# Tuning a minibinder against a BclA C-terminal domain

A threonine on an exposed strand sits at the heart of this binding site, touched by both a strand and a helix of the starting binder. It belongs to the target, a BclA C-terminal domain-containing protein from Cohnella sp. CIP 111063. The binder is a minibinder of 74 residues. All structures and effects of sequence changes described here are computed, not measured.

Target sequence: MALVTGASYNQDPGVGRGYFSSFEPLGTNGTVQINNSNVPVRLVITRYGGLPPFEVDIPGNSTFAVSINHIQTIGVLNIGGLIASGSVNLFIPE

Starting binder: MSVREKFKEFLSKLPSDDGIYGFNINRDEDGVINAVKEKNGKSAFFTEKLESKEEADRAYKELSELAMKEIFEQ

The predicted pose of the binder on its target:
């Protein structure tokens, strides 16, 4: 598997940021990984093809991953009350 | 049986097929590792208490890597 993008996030309460956008007509298929520190965040993945967004709340001090198709954007929202930190990675097959 | 072997057994639950597949894994101050595997609206759960927080932290990193390999190779 190959890492397409990897970013660290450091976000004040209530702040959401995007970390990936695909311009491919059908989007990107892959595995999205979050390594989340002590503040809960919301992972939001928008998708092409009229598919509903994928959303999940990720507790602090946890690792989350999801295998998902047709990725348009990947964003992280701090849903906690303190600065949220962690990493967001996208892996695709080589 | 080791925590690694118990976790591999957990990872074998829920058959592989099409659809959104995900997992979450965490550990707490008491040395307990919790994980959930979700596929197509079905869930499997894993809980194991280790002898210390330090042991749980090391196992958490190892088990996270195992789960990443499994999810990516589905």
């Amino acid at each position: 598997m190959a890492l397409v993008t990897g970013a660290s996030y450091n976000q004040d309460p209530g702040v959401g940021r995007g970390y990936f956008s695909s311009f491919e007509p059908l989007g990107t298929n892959g595995t999205v990984q979050i390594n989340n520190s002590n503040v809960p965040v919301r992972l939001v993945i928008t998708r092409y093809g009229g598919l509903p967004p994928f959303e999940v709340d990720i507790p602090g001090n946890s690792t989350f991953a999801v295998s998902i198709n047709h990725i348009q954007t990947i964003g992280v929202l701090n849903i906690g009350g303190l600065i949220a930190s962690g990493s967001v990675n996208l892996f695709i097959p080589e | 049986m080791s925590v690694r072997e118990k976790f591999k057994e957990f990872l074998s639950k829920l058959p592989s097929d099409d659809g959104i597949y995900g997992f979450n894994i965490n550990r707490d101050e008491d040395g307990v590792i919790n994980a959930v595997k979700e596929k197509n609206g079905k869930s499997a759960f894993f809980t194991e208490k280790l002898e210390s927080k330090e042991e749980a932290d090391r196992a958490y990193k190892e088990l996270s890597e195992l789960a990443m390999k499994e999810i990516f190779e589905q």

The threonine is the target's T63. The binder's first strand runs alongside it, with Y21, F23 and I25 forming backbone hydrogen bonds to target S67, A65 and T63. The binder's second helix adds Y60, M68, I71 and F72.

Every substitution is made in the binder. Each variant is built on, and compared with, the best design so far, called the template.

## Variant 1: M68K

M68, on the binder's second helix, rests against target Q33 and F91. The way I see it, the prediction makes M68K a large loss for binding.

The variant has no reliably modelled position on the target, so its contacts cannot be read. Lysine is about as long as methionine but ends in a charge, which is probably costly to bury beside an aromatic ring. The starting design remains the template.

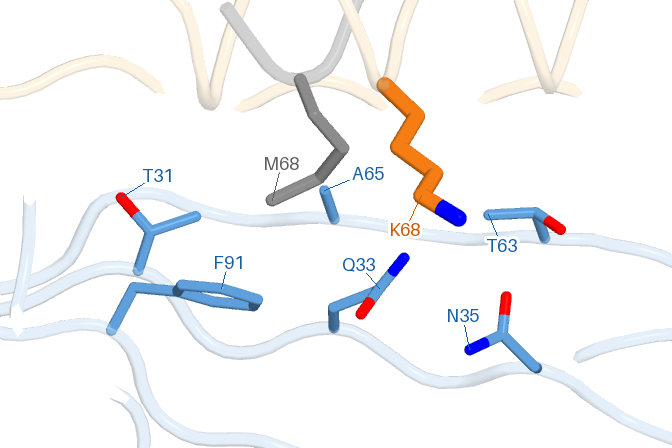
M68K near target Q33, A65 and F91, with the old side chain in gray, the new one in orange and target residues in blue. Each close-up shows one of several predicted models, with close polar atoms joined by dashes; some don't hold up in repeat predictions, and the text doesn't count them.

## Variant 2: I25M+R27Y

Both positions lie on the binder's first strand. I25 pairs with and leans against target T63, while R27 hydrogen-bonds to the backbone of target N61. Against the target, I25M+R27Y is predicted to perform far worse than the template.

Again, no dependable arrangement emerges. Methionine favors strands less than isoleucine does, and tyrosine lacks arginine's flexible, charged hydrogen-bond donor. Either could matter, and neither is kept.

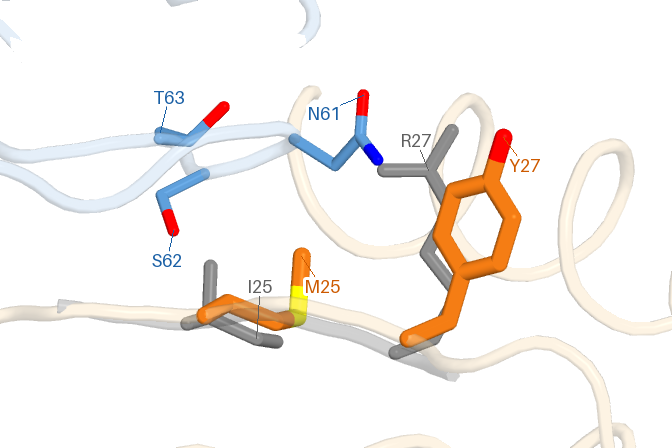
I25M+R27Y beside target N61, S62 and T63.

## Variant 3: I20L

I20, in the loop before the binder's first strand, only grazes target R47, F54, V66, S67 and I68. I20L appears to have essentially no effect on predicted binding.

Leucine settles against target F54, V66 and I68, but the closer contact brings no clear benefit. These similarly sized hydrophobic side chains seem interchangeable here, and the template keeps I20.

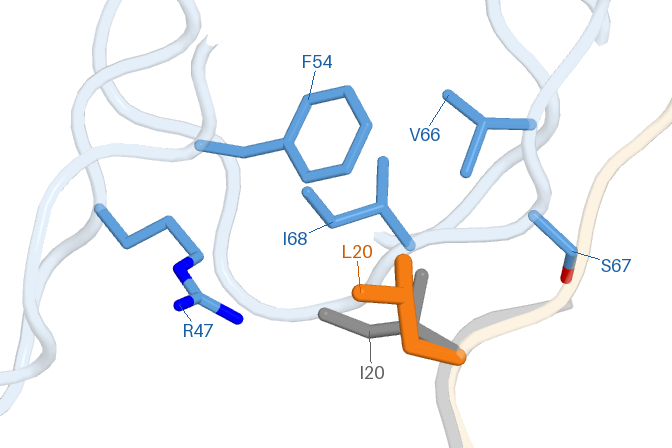
I20L among target R47, F54, V66, S67 and I68.

## Variant 4: E38F

E38, on the binder's second strand, has no lasting contact with the target. With E38F, the predicted outcome is a much tighter binder than the template.

The new ring lies against target F54, F64 and V66. Nearby contacts shift too: binder I20 meets target I68 and binder N24 meets target F64, while N24 loses its hydrogen bond to the target's T63 backbone. The likely reason for the gain is that phenylalanine covers a hydrophobic patch for which charged glutamate is a poor partner. This variant becomes the template.

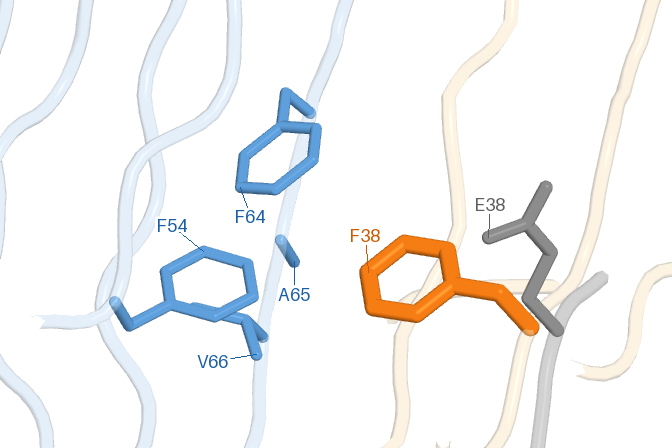
E38F facing target F54, F64 and V66.

## Variant 5: G22M

G22, in the binder's first strand, makes only glancing contact with target A65 and V66. In terms of predicted binding, G22M makes the binder far inferior to the template.

Methionine reaches target F54, F64 and V66, the patch that binder F38 already covers. Meanwhile, binder I20 loses target F54 and I68, and binder F23 no longer rests on target T63. Glycine probably leaves room that the surrounding side chains need, so extra bulk crowds the interface. G22 stays.

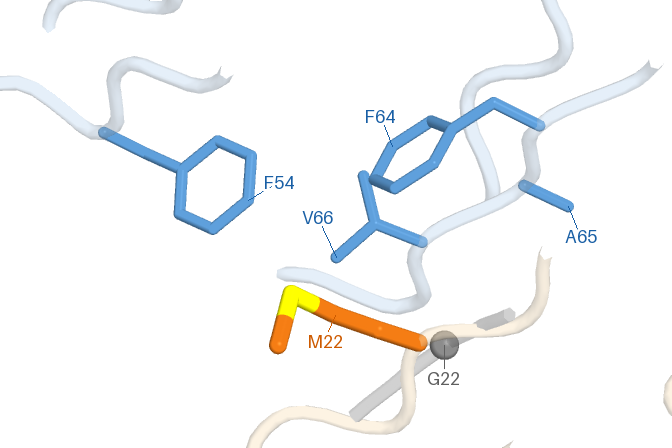
G22M beside target F54, F64, A65 and V66.

## Variant 6: F23M+Q74E

F23, on the binder's first strand, covers target T63 and A65 and pairs with the latter's backbone. Q74, the binder's last residue, hydrogen-bonds to target S67. With F23M+Q74E present, the binder's hold is expected to loosen.

M23 keeps the backbone bond but loses the side-chain packing, and E74 makes no persistent contact. Binder S64 also lets go of target T63. Losing the broad ring or the amide's donor group could each explain the decline, and the pair is discarded.

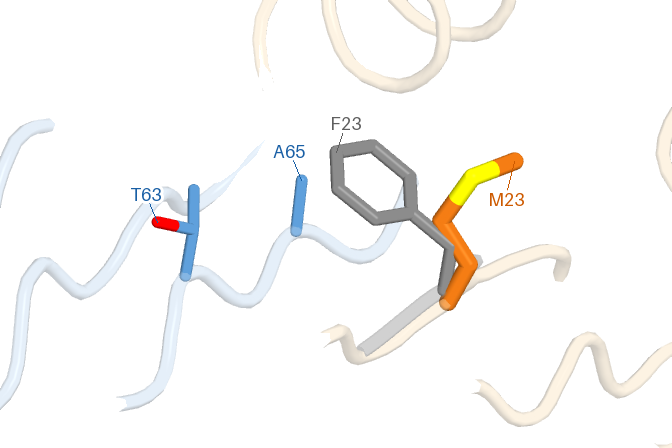
F23M next to target T63 and A65.

## Variant 7: M68V

In the current template, the binder's helical M68 touches target Q33 and A65. As I read the prediction, M68V is a loss for binding.

Valine contacts target Q33 and F91 instead, and binder S64 loses its hydrogen bond to target T63. Valine is uncharged but short and branched near the backbone, a shape less suited to helices. Together with M68K, this suggests that the position needs both reach and nonpolar character. M68 is retained.

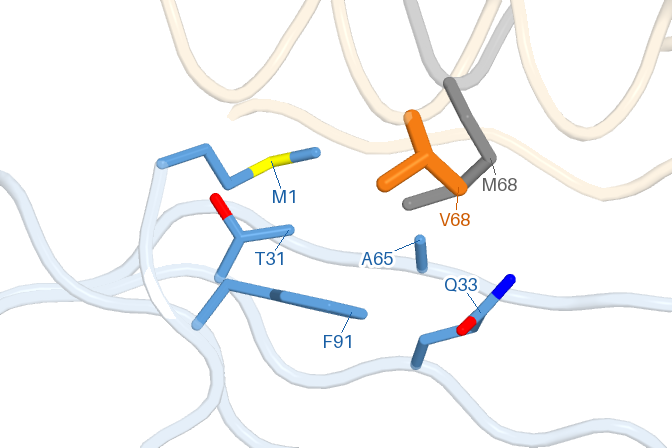
M68V near target Q33, A65 and F91.

## Variant 8: Y21N+I25L

On the binder's first strand, Y21 pairs with target S67 and lies against it, while I25 pairs with target T63. Against the target, Y21N+I25L is modelled as performing on par with the template.

Both backbone bonds survive, although N21 loses the tyrosine's packing. Elsewhere, binder F72 gains target A65 and V66, and binder F38 loses target F54. Strand pairing uses main-chain atoms, which may explain why these side chains can change. The template stands.

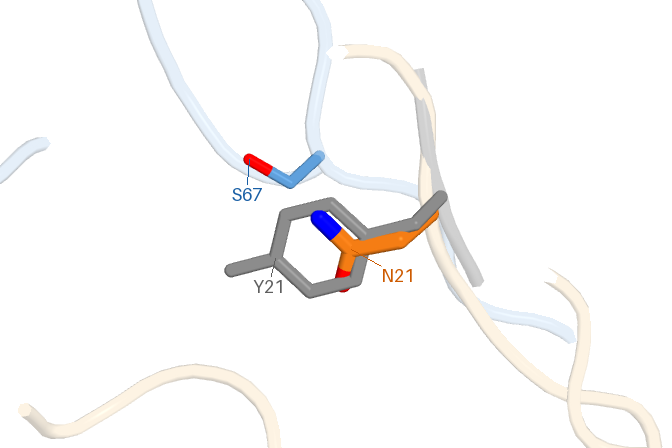
Y21N opposite target S67.

## Variant 9: Y21Q+I25K

The same binder residues change here, Y21 opposite target S67 and I25 opposite target T63. Y21Q+I25K appears to impair predicted binding severely.

The binder cannot be placed on the target with any certainty. Since an amide at position 21 was tolerated alongside leucine at 25, suspicion falls on the lysine, whose charge may unsettle the strand or its packing. That remains a guess, because the substitutions come together. Both are dropped.

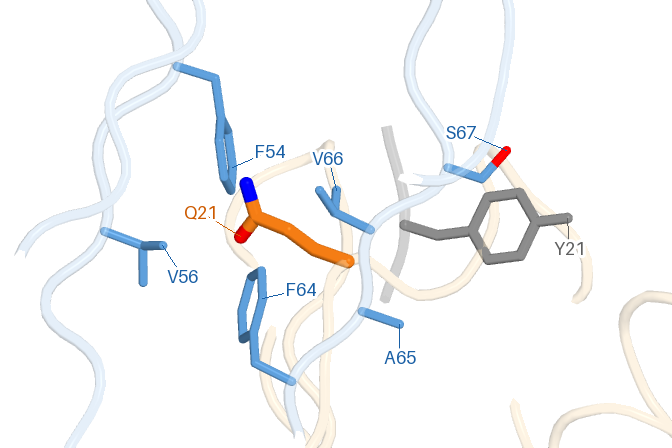
Y21Q, with the variant laid onto the earlier design's pose, near target A65, V66 and S67.

## Variant 10: S12K+I71L

S12, on the binder's first helix, has no regular contact with the target. I71, on the second helix, touches target T31, A65, V66 and S67. For S12K+I71L, the computed verdict is a binder likely tighter than the template.

K12 stays clear of the target, and L71 holds only target A65. Binder Y21 gains another hydrogen bond to target S67, and binder I25 regains its packing against target T63. Lysine and leucine both favor helices more than the residues they replace, so a steadier fold is plausible, though neither can take the credit alone. Both enter the template.

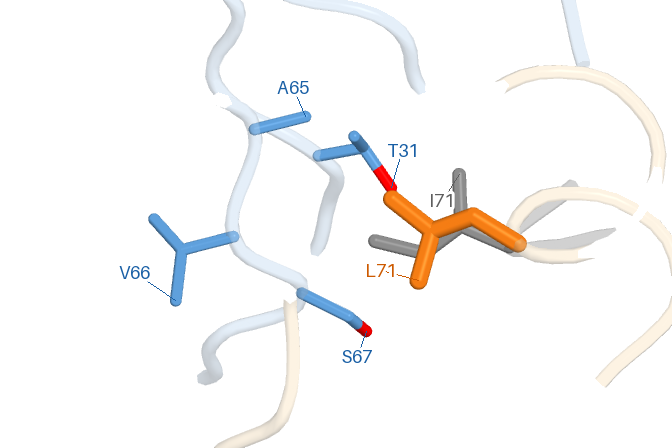
I71L near target T31, A65, V66 and S67.

## Variant 11: Y21E+F72Y

Binder Y21 now meets target S67 through backbone pairing, a further hydrogen bond and packing. F72, near the end of the second helix, nestles against target M1, T31 and F91. In terms of binding, Y21E+F72Y is predicted to be inferior to the template.

E21 keeps only the backbone bond. Y72 hydrogen-bonds to the backbone of target M1, A2 and I92, and its ring trades target T31 and F91 for I92 and P93. The new bonds evidently do not outweigh what is lost, but the cost could arise at either position. The template is unchanged.

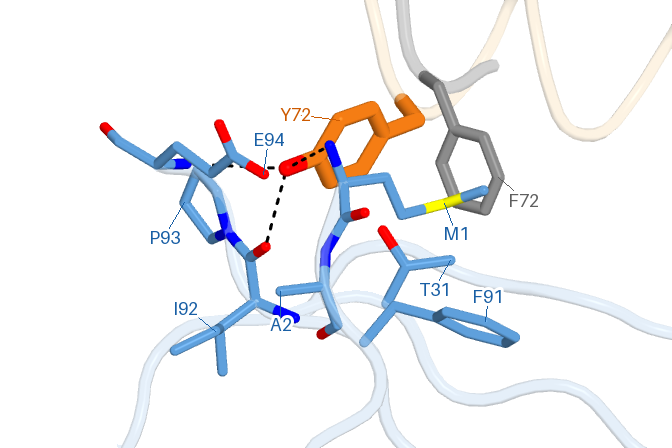
F72Y among target M1, A2, T31, F91, I92 and P93.

## Variant 12: Y21D

This time binder Y21 changes alone, at its place against target S67. With Y21D present, the binder's predicted hold loosens.

Aspartate preserves the backbone pairing but loses the other contacts with target S67, and binder I25 slips off target T63. The variant containing asparagine also lacked the ring yet held level, albeit on an earlier template. Negative charge may therefore be part of the problem, which would fit the glutamate variant too. Y21 stays.

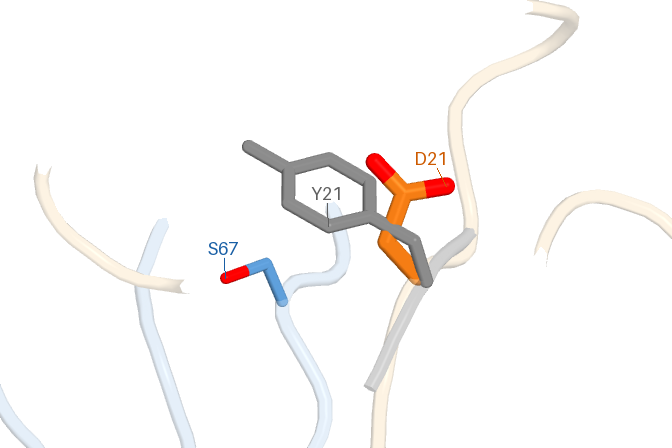
Y21D opposite target S67.

## Variant 13: F72A

The ring of binder F72 reaches from the second helix to target M1, T31 and F91. To my eye, the modelled result of F72A is a heavy loss for binding.

Alanine touches only target M1. Binder M68 shifts from target A65 to F91, and binder F38 loses target F54. A methyl group presumably cannot fill the space that the ring occupies, leaving this end of the helix poorly anchored. The template keeps F72.

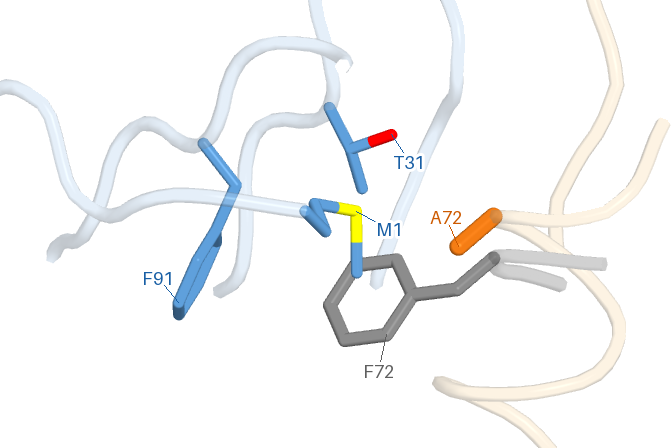
F72A near target M1, T31 and F91.

## Variant 14: N40D

N40 sits in a binder loop after the second strand and makes no sustained contact with the target. Against the target, N40D is computed to perform better than the template.

D40 does not engage the target either, so the contacts do not explain the gain. An effect on the loop's shape or the binder's overall charge is conceivable. N40D joins the template.

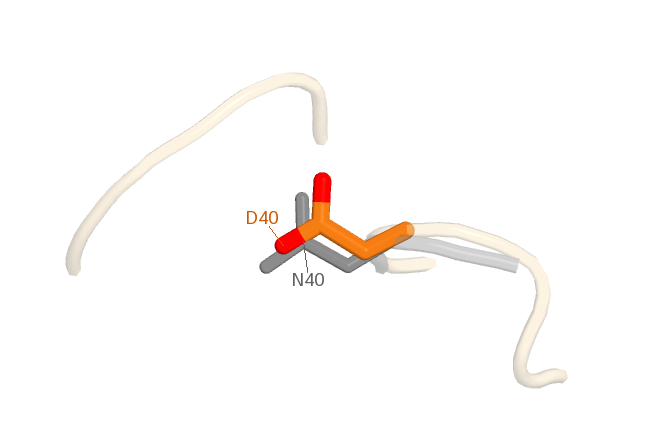
N40D, with no target residue close enough to be drawn.

## Variant 15: R27Y

R27, on the binder's first strand, hydrogen-bonds to the backbone of target N61. R27Y appears to weaken predicted binding sharply.

Tyrosine merely brushes target N61, and binder N24 loses its hydrogen bond to target S62. Arginine's long, flexible side chain probably secures this end of the strand in a way that a rigid ring cannot. R27Y alone could thus account for the result of I25M+R27Y, though that does not clear I25M. R27 is kept.

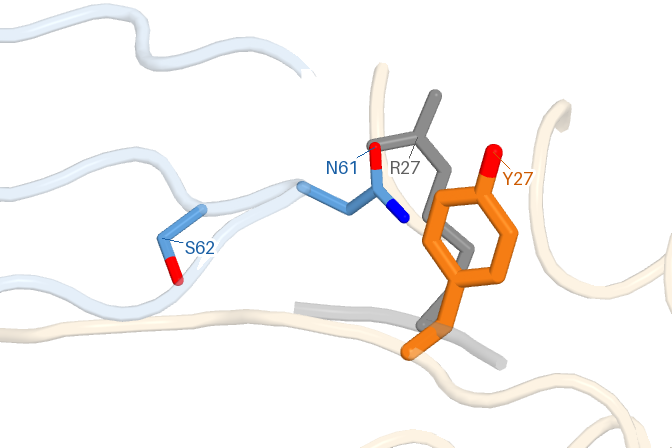
R27Y beside target N61 and S62.

## Variant 16: Y60R+F72Y

On the binder's second helix, Y60 lies against target S62 and hydrogen-bonds to the backbone and side chain of target T63. F72 contacts target M1, T31 and F91. For Y60R+F72Y, the prediction is a binder likely on par with the template.

R60 keeps a hydrogen bond to target T63 and reaches target N61, which binder R27 also engages more closely. Y72 retains the phenylalanine's partners. Arginine seems able to serve this polar region, and tyrosine to fill the aromatic role, although opposing effects could be cancelling. Neither is adopted.

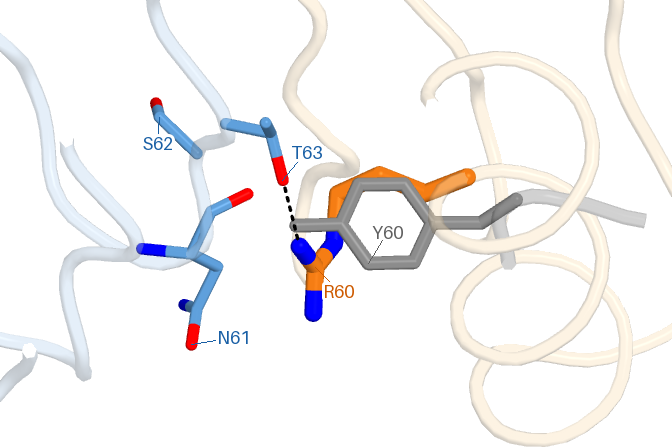
Y60R near target N61, S62 and T63.

## What this target wants from a binder

The best design overall carries S12K+E38F+N40D+I71L. It is predicted to bind far better than the starting design, with a confidently modelled interface.

Final binder: MSVREKFKEFLKKLPSDDGIYGFNINRDEDGVINAVKFKDGKSAFFTEKLESKEEADRAYKELSELAMKELFEQ

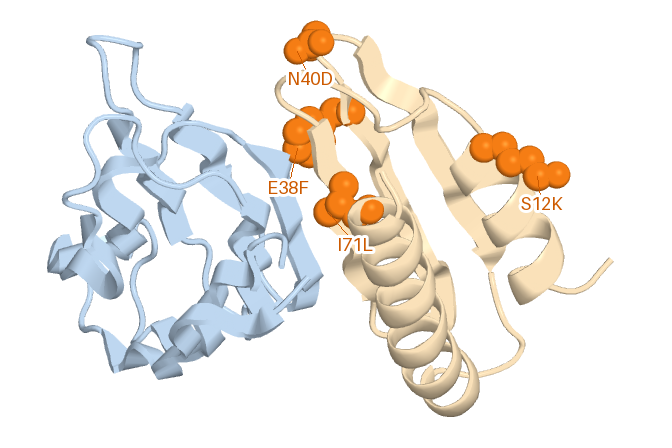
The whole final complex, with the target in pale blue, the binder in pale orange and the side chains that differ from the start as orange spheres.

The predictions favor a binder strand paired with the target's edge, through positions 21, 23 and 25 opposite target S67, A65 and T63. Along that strand they favor tyrosine or possibly a small neutral residue at 21, glycine at 22, phenylalanine at 23 and isoleucine or leucine at 25. Arginine at 27 secures the end by reaching the target's N61 backbone.

They also favor hydrophobic cover on both sides of the strand. On one side, binder F38 provides the clearest single gain, joining isoleucine or leucine at 20 over the patch formed by target F54, F64, V66 and I68. On the other, methionine at 68, leucine at 71 and an aromatic ring at 72 cover the surface around target T31, Q33, A65 and F91. Binder position 60 suits a long side chain that can hydrogen-bond to target T63.

The predictions argue against bulk at binder position 22, acidic residues at 21, tyrosine at 27, a charged or short side chain at 68, and alanine at 72. New contacts alone do not ensure a better prediction, and a change away from the interface, such as N40D, can still help.